Mutating a minibinder against a fungal NTF2 domain

The target is an NTF2 domain-containing protein from Mycosphaerellaceae.

Target sequence: MAAEKIVELTDAELTKVATETAESFVDSFYTALHISRATVGTYYQAAVANEADAKRNLPFVCWNGEAYFSGTEFQKEFDKMPYFFLEVQSLNAHILNPCVSREGKKSHKEAERNVTISLQVSGYVRLFERKDGPMRGFADHIILTANKDTSKAGEGRQWVIQTQNFRFVV

Starting binder: GFRTFSPEEQERYRRLFEEKIRELGLSRAEYVEQLARAVKDLASASAETLMQIFRDSLKSAAPEMSDDAAAFLAQENLPELRRLIS

Here is the predicted structure of the unmutated complex.
Amino acid sequence: MAAEKIVELTDAELTKVATETAESFVDSFYTALHISRATVGTYYQAAVANEADAKRNLPFVCWNGEAYFSGTEFQKEFDKMPYFFLEVQSLNAHILNPCVSREGKKSHKEAERNVTISLQVSGYVRLFERKDGPMRGFADHIILTANKDTSKAGEGRQWVIQTQNFRFVV
Amino acid sequence: GFRTFSPEEQERYRRLFEEKIRELGLSRAEYVEQLARAVKDLASASAETLMQIFRDSLKSAAPEMSDDAAAFLAQENLPELRRLIS
Repeated sequence: MAAEKIVELTDAELTKVATETAESFVDSFYTALHISRATVGTYYQAAVANEADAKRNLPFVCWNGEAYFSGTEFQKEFDKMPYFFLEVQSLNAHILNPCVSREGKKSHKEAERNVTISLQVSGYVRLFERKDGPMRGFADHIILTANKDTSKAGEGRQWVIQTQNFRFVV
Repeated sequence: GFRTFSPEEQERYRRLFEEKIRELGLSRAEYVEQLARAVKDLASASAETLMQIFRDSLKSAAPEMSDDAAAFLAQENLPELRRLIS
């Protein structure tokens, strides 16, 4: 009997999880950046301090070269930023870690949330004014992790940002 | 909670809202649709939570908007928002 074997997702299942999760997350997050700015901090995982090395604190947000270590900290600075208008043009997603925790037996659904997902996003941003503001490219690299409390109804977002490196390009 | 507004207040708040979101290139229906996209994974959230998110979104888009205007607009559009995220 193989009852003690950890459920392993197939490559096809992992690809499906990455693709569907990434598409849903990107649609939500990049819309929030201009339509629901006050909720942007809720897209980040709960802060976890590394007492031995603060550079390993999570979440790790790098936004145009400035680092932040919580959704709340980032939200405060984001609220000060001028308005900008984003359009996503490209999304690439893949599973980064296919097995985050090896503890215990996991159902198939639990295994689908026991991963981290790497997103590479790019597109355009218009700064300050919607019609006539300067247009720049943007690039964003995000690592998504499952929100640990999503097993309970009404407890918030399903997937949250563990790390992010957002930058305007050119 | 839900509040009562005079017809004159309601019309004034709707005009203010439409004026401000036109700067984003959006109709009223499109604004609610985009907000639904941003909060879709919060489908189990209470009406109070969704209304607060709506009010916060409005105040971000139009910082000069009064609390009463934001409350009315959130209240008026909550049913459609709820429908879109269900």

All structures and binding effects described here came from computer prediction, not from laboratory tests.

1. Q34I with L42D looked likely to make the binder far weaker than the starting design, our first reference. The mutant could not be placed reliably on the target. Binder Gln34, in helix 2, had hydrogen-bonded to target His34, which isoleucine's side chain cannot do. Binder Leu42, in the following loop, had rested against target Gly156 and Arg157, a contact perhaps ill suited to a short, charged aspartate.

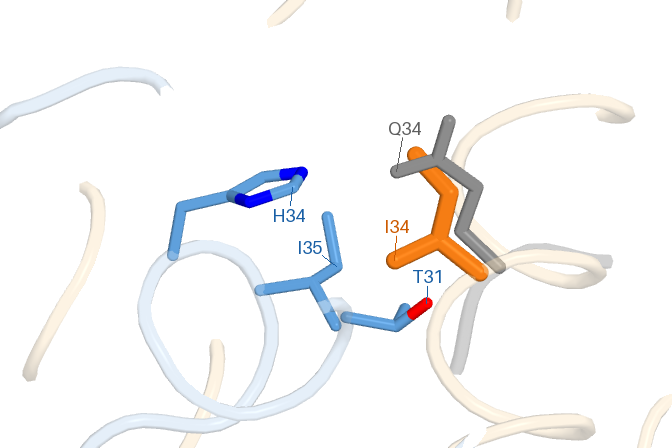
Q34I overlaid on the reference pose near target Thr31, His34 and Ile35, with the old side chain gray, the new one orange and target residues blue. These views use one predicted model apiece and draw its polar contacts as dashes; only those that persist from model to model count as bonds in the text.

2. Against the reference, D41E with S44W was predicted to leave a much poorer binder, and its position on the target became uncertain. Binder Asp41 had formed a salt bridge with target Arg157, while Ser44 only grazed target Ala153 and Gly154. Glutamate preserved the charge, so its extra length or the tryptophan's bulk may have been the trouble.

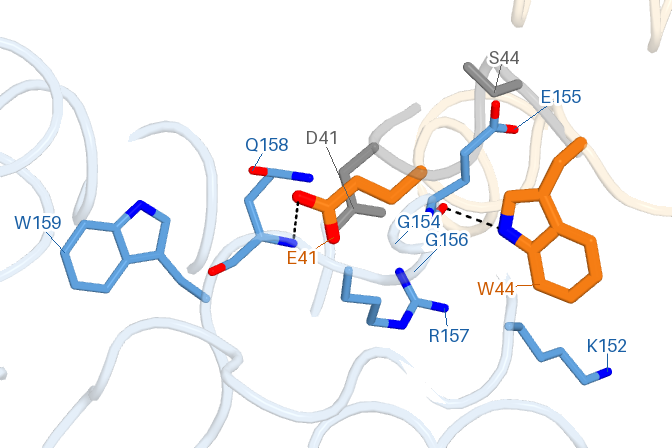
D41E and S44W beside the target loop around Gly154, Glu155 and Arg157.

3. As I read the prediction, Q34E, K40R and S44G together were a large gain for binding. Binder Glu34 kept the hydrogen bond to target His34 and added a salt bridge to target Arg130. Binder Arg40 paired with target Asp27, where lysine had found no steady partner, and Gly44 only skimmed the target. The two new charge pairs plausibly explained the gain, and this mutant became the reference.

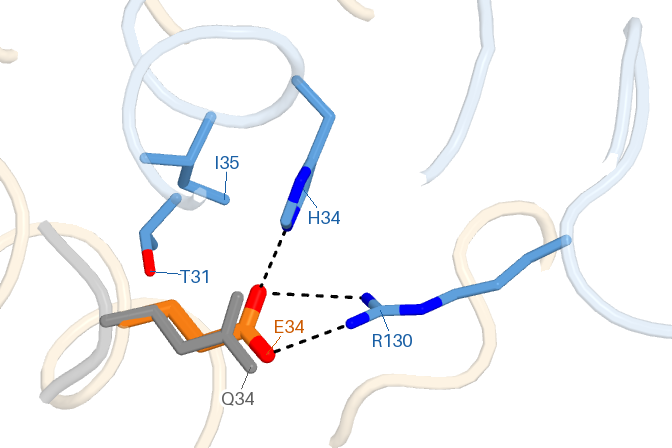
Q34E with target Thr31, His34, Ile35 and Arg130.

4. If tested, G25R with E34I and A38H would be expected to finish far behind the reference. No dependable binding mode emerged. Isoleucine removed binder Glu34's polar links to target His34 and Arg130. Binder Ala38 had sat against target Ala32, its backbone bonded to target Ser28 and Tyr43, probably leaving little room for histidine. Binder Arg25 also risked repelling nearby target Lys131.

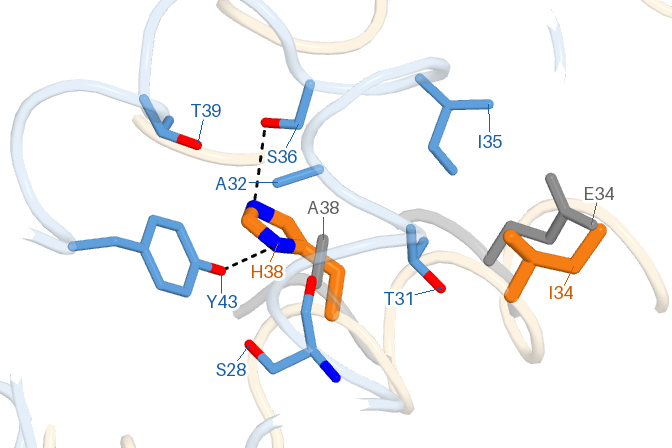
A38H and E34I near target Ser28, Thr31, Ala32, Ile35 and Tyr43.

5. For Y31K, L35V and S57A, the predicted outlook was strongly negative, with no convincing complex. All three binder positions had engaged target Ile35: Tyr31 and Leu35 packed against it, and Ser57, in helix 3, hydrogen-bonded to its backbone. Adding charge, shortening a side chain and removing a hydroxyl may together have undone that grip.

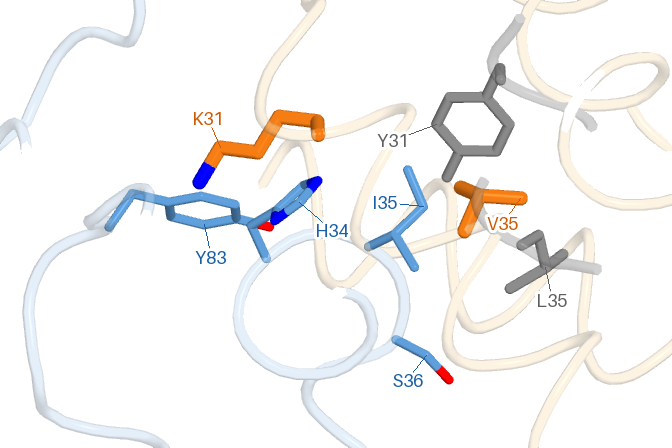
L35V and Y31K overlaid on the reference pose near target His34, Ile35, Ser36 and Tyr83.

6. What E34H, L42W and A61F produced was much weaker predicted binding, and the binder's placement was unreliable. Histidine lacked the negative charge that binder Glu34 had offered target Arg130. The large rings may also have crowded binder position 42, against target Gly156 and Arg157, and position 61, whose backbone had bonded to target Tyr83.

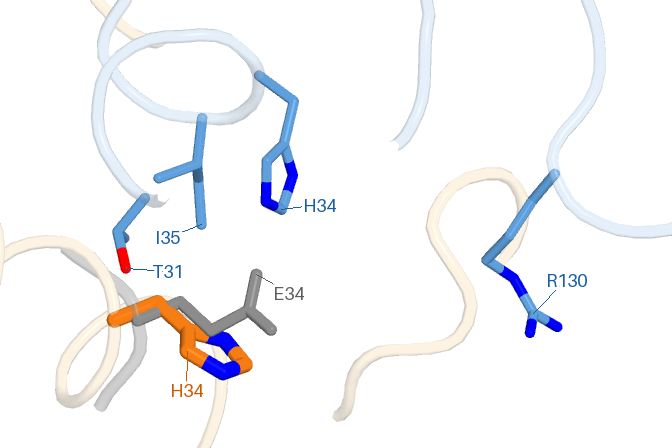
E34H with target Thr31, His34, Ile35 and Arg130.

7. L24A, L26E and L35M appeared in the model to make the binder weaker than the reference. Binder Glu26 gained a salt bridge to target Arg130, and Met35 still packed against target Ile35. However, shrinking binder Leu24, in helix 1, gave up its contact with target Phe85. That hydrophobic contact may have been worth more than the new charge pair.

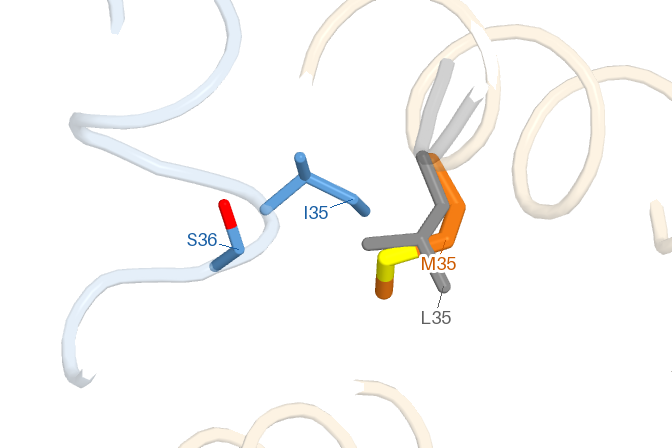
L35M beside target Ile35 and Ser36.

8. Compared with the reference, L35F, G44D and A61R were predicted to give a far poorer binder. Binder Phe35 leaned on target Ser36 instead of Ile35, Asp44 touched target Gly154, and Arg61 bonded to the backbone of target His34. Helix 3 gained a bond to target Glu155, but binder Ser57 lost its bond to target Ile35, and binder Asp56 left target Ala38. The new contacts apparently could not make up for these losses.

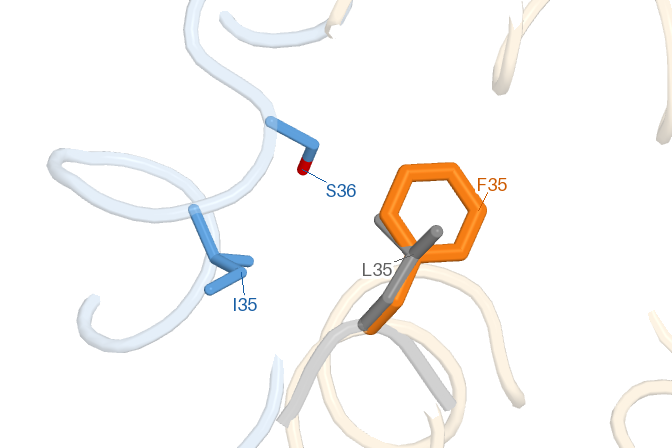
L35F beside target Ile35 and Ser36.

9. To my eye, L24F with D56Y was a heavy loss for predicted binding, leaving no trustworthy docked structure. Binder Leu24 had packed against target Phe85, and binder Asp56 against target Ala38. Either aromatic replacement might have been too large, but their effects could not be separated.

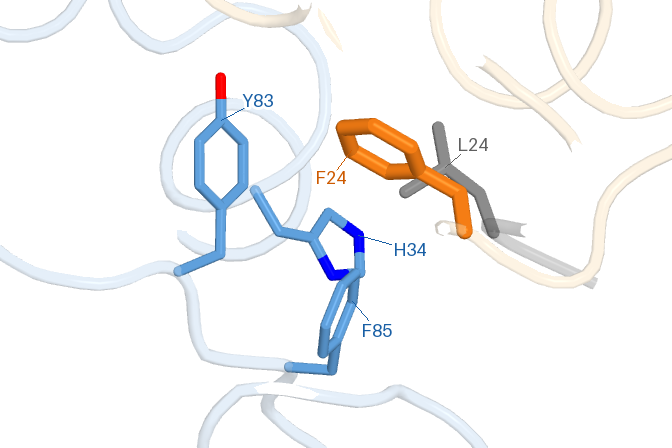
L24F near target His34, Tyr83 and Phe85.

10. In a test, R37F, A38E and D41N would be expected to trail the reference badly. The model could not settle on a complex. The mutations removed two salt bridges, from binder Arg37 to target Asp27 and from binder Asp41 to target Arg157. They also put a long, charged side chain in binder Ala38's seemingly snug spot beside target Ala32.

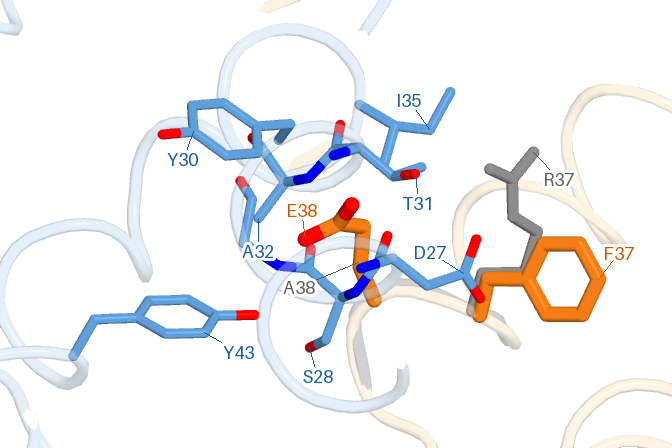
A38E and R37F overlaid on the reference pose near target Asp27, Ser28, Thr31 and Ala32.

11. The computed outlook for L35V with R40Q was sharply negative. Binder Val35 scarcely reached target Ile35. Binder Gln40 hydrogen-bonded to target Asp27 and the backbone of target Ser24, but could not keep arginine's salt bridge. Although binder Asp41 gained a bond to target Ser28, neutral hydrogen bonds seemed a poor exchange for the lost packing and charge.

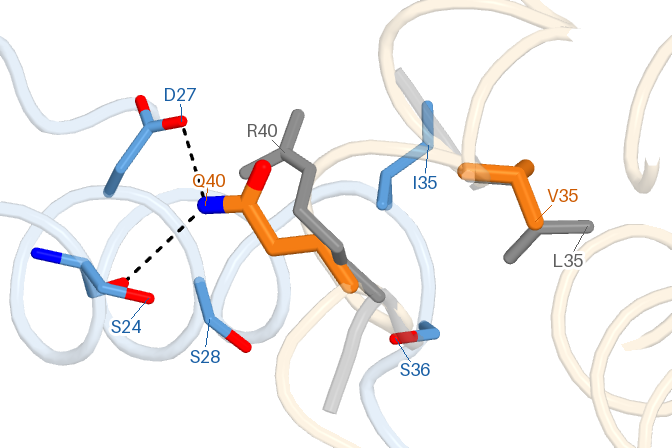
R40Q and L35V with target Ser24, Asp27, Ser28 and Ile35.

12. What came of L24Y, L35A and R40D was far weaker modelled binding, without a credible pose. Binder Asp40 would have faced target Asp27 with a like charge, and binder Ala35 was probably too short to reach target Ile35. Tyrosine also replaced the binder leucine that had fitted against target Phe85.

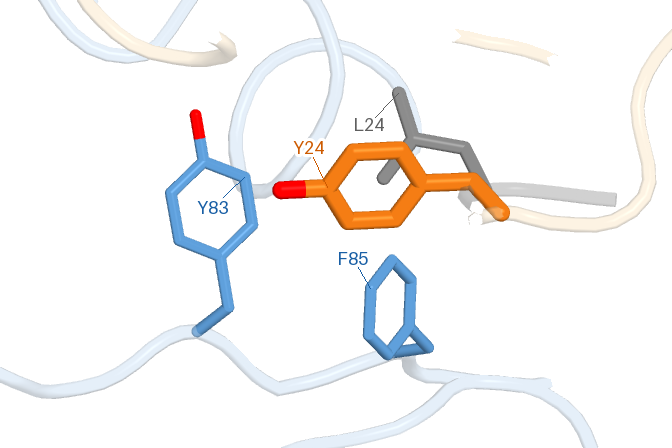
L24Y overlaid on the reference pose near target Tyr83 and Phe85.

13. E34I, R37F and A38E were likely, by prediction, to render the binder much weaker than the reference. Its placement was again uncertain. Helix 2 gave up the side chains that had paired with target Arg130 and Asp27, while glutamate probably crowded target Ala32. Each mutation had appeared in an earlier unfavorable combination, but never alone.

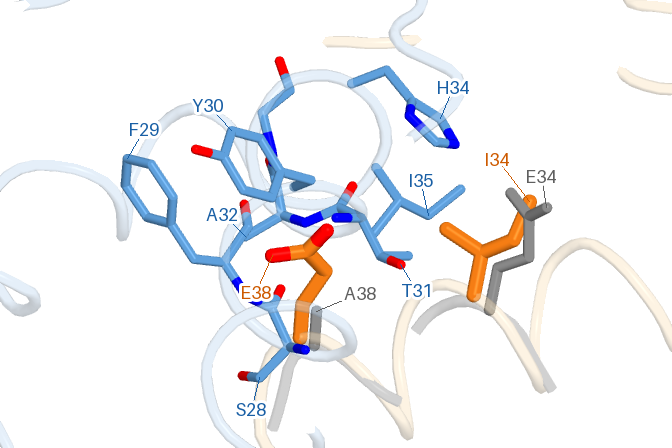
A38E and E34I overlaid on the reference pose near target Ser28, Thr31, Ala32, His34 and Ile35.

14. Against the reference, R37K with S57I was predicted to leave the binder far worse off. Binder Lys37 stayed positive, yet lost arginine's salt bridge to target Asp27 and hydrogen bond to target Thr31. Binder Ile57 touched target Ser36 and Thr39 but had no hydroxyl for the backbone of target Ile35. Binder Glu34 also lost its polar contacts and Ile53 left target Thr39, suggesting a wider shift.

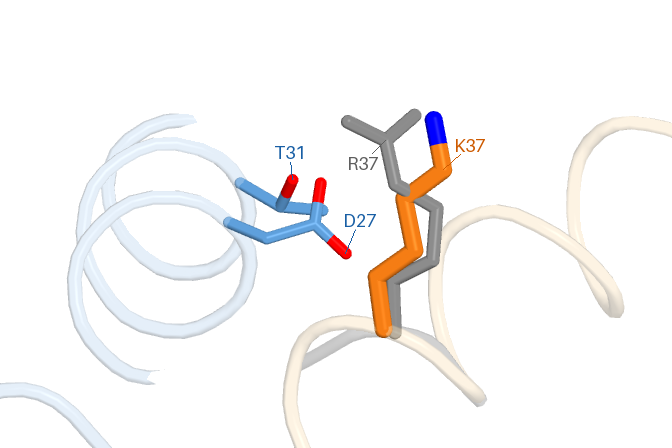
R37K with target Asp27 and Thr31.

15. The way I see the model's result, F17M with M51E was a gain for binding. Neither binder position, in helices 1 and 3 respectively, steadily touched the target before or after, so direct contacts did not explain it. Elsewhere, binder Ser46 and Thr49 gained hydrogen bonds to target Glu155, and binder Asp41 gained one to target Ser28 as Arg37 lost its own. The helices may have settled differently. This mutant became the reference.

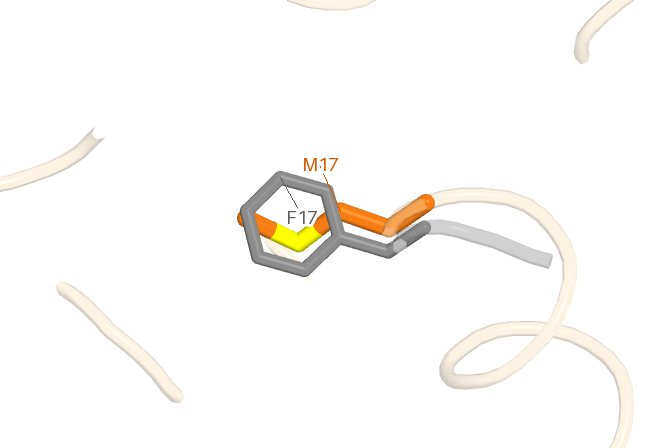
F17M, with no target residue close enough to be drawn.

16. If tested, D41R with L42A should fall far behind the reference, according to a prediction that gave no reliable complex. Binder Asp41 had bonded to target Ser28 and paired with target Arg157, which an arginine would probably repel. Alanine also removed most of the binder side chain that had packed against that same Arg157.

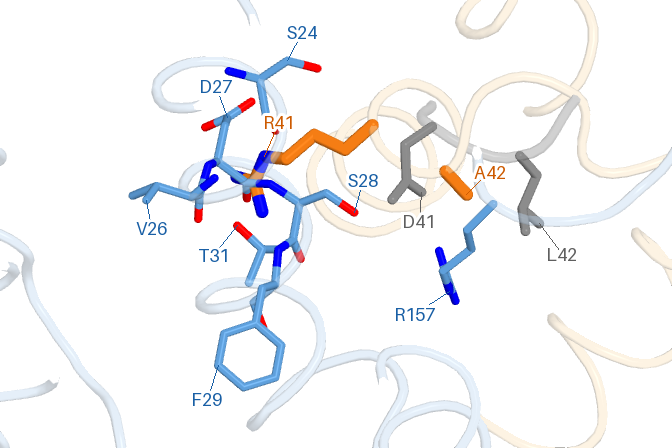
D41R and L42A overlaid on the reference pose near target Asp27, Ser28 and Arg157.

17. The predicted outlook for L26F, R37H and A43H was positive. Binder Leu26 had only brushed the target, whereas Phe26 packed against target His34, Ile35, Phe85 and Arg130. Binder His37 traded the salt bridge with target Asp27 for a hydrogen bond and packed against target Thr31. Binder His43 kept a backbone bond to target Gly156, lost one to Glu155 and reached Gln158. Binder Glu30 took over from Glu34 in pairing with target Arg130. The broader packing plausibly helped, and all three mutations were kept.

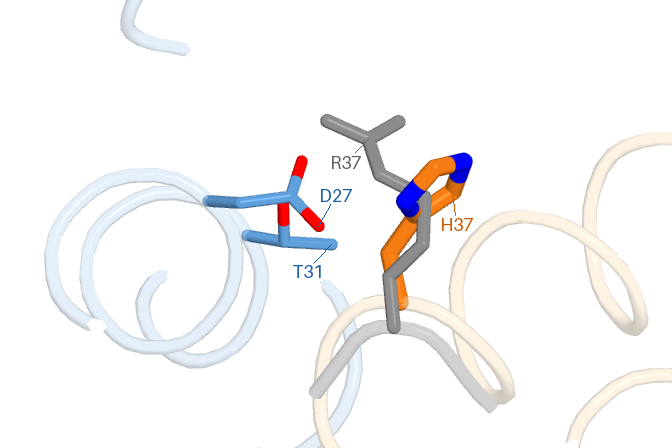
R37H with target Asp27 and Thr31.

That last mutant was the best overall, with a confidently modelled interface and far better predicted binding than the start. It carried F17M, L26F, Q34E, R37H, K40R, A43H, S44G and M51E.

Final binder: GFRTFSPEEQERYRRLMEEKIRELGFSRAEYVEELAHAVRDLHGASAETLEQIFRDSLKSAAPEMSDDAAAFLAQENLPELRRLIS

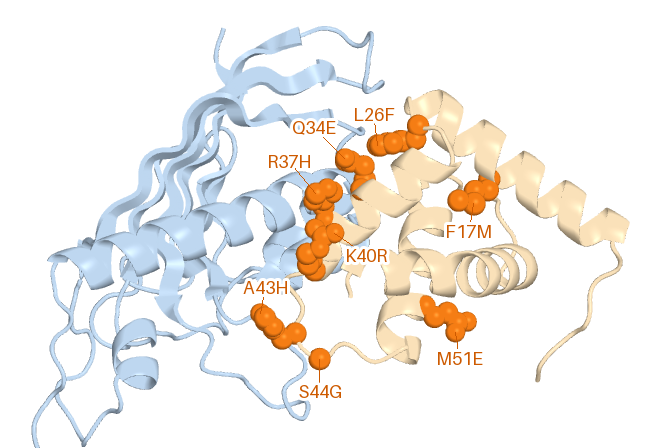
The whole final complex, with the target pale blue, the binder pale orange and side chains that differ from the start as orange spheres.

So what does this target want? Mutations always came in groups, so preferences at single positions are inferences. The predictions favor hydrophobic cover over target Ile35, Tyr83 and Phe85, supplied by binder Leu24, Phe26, Tyr31 and Leu35. They favor a small residue at binder position 38, leucine at 42, and serine at 57 to bond with the backbone of target Ile35.

Around that core, they favor matched polar partners. Binder Arg40 and a hydrogen-bonding residue at 37 met target Asp27, while binder Glu30 and Glu34 served target Arg130 and His34. Binder Asp41 lay against target Ser28, and binder Ser46 and Thr49 bonded to target Glu155.

The predictions argue against reversing the charge at binder position 40 or 41, enlarging 38, replacing the leucines at 24, 35 and 42, or removing the hydroxyl at 57. Added bulk looked most useful where the old side chain had left target surface uncovered, as at binder position 26.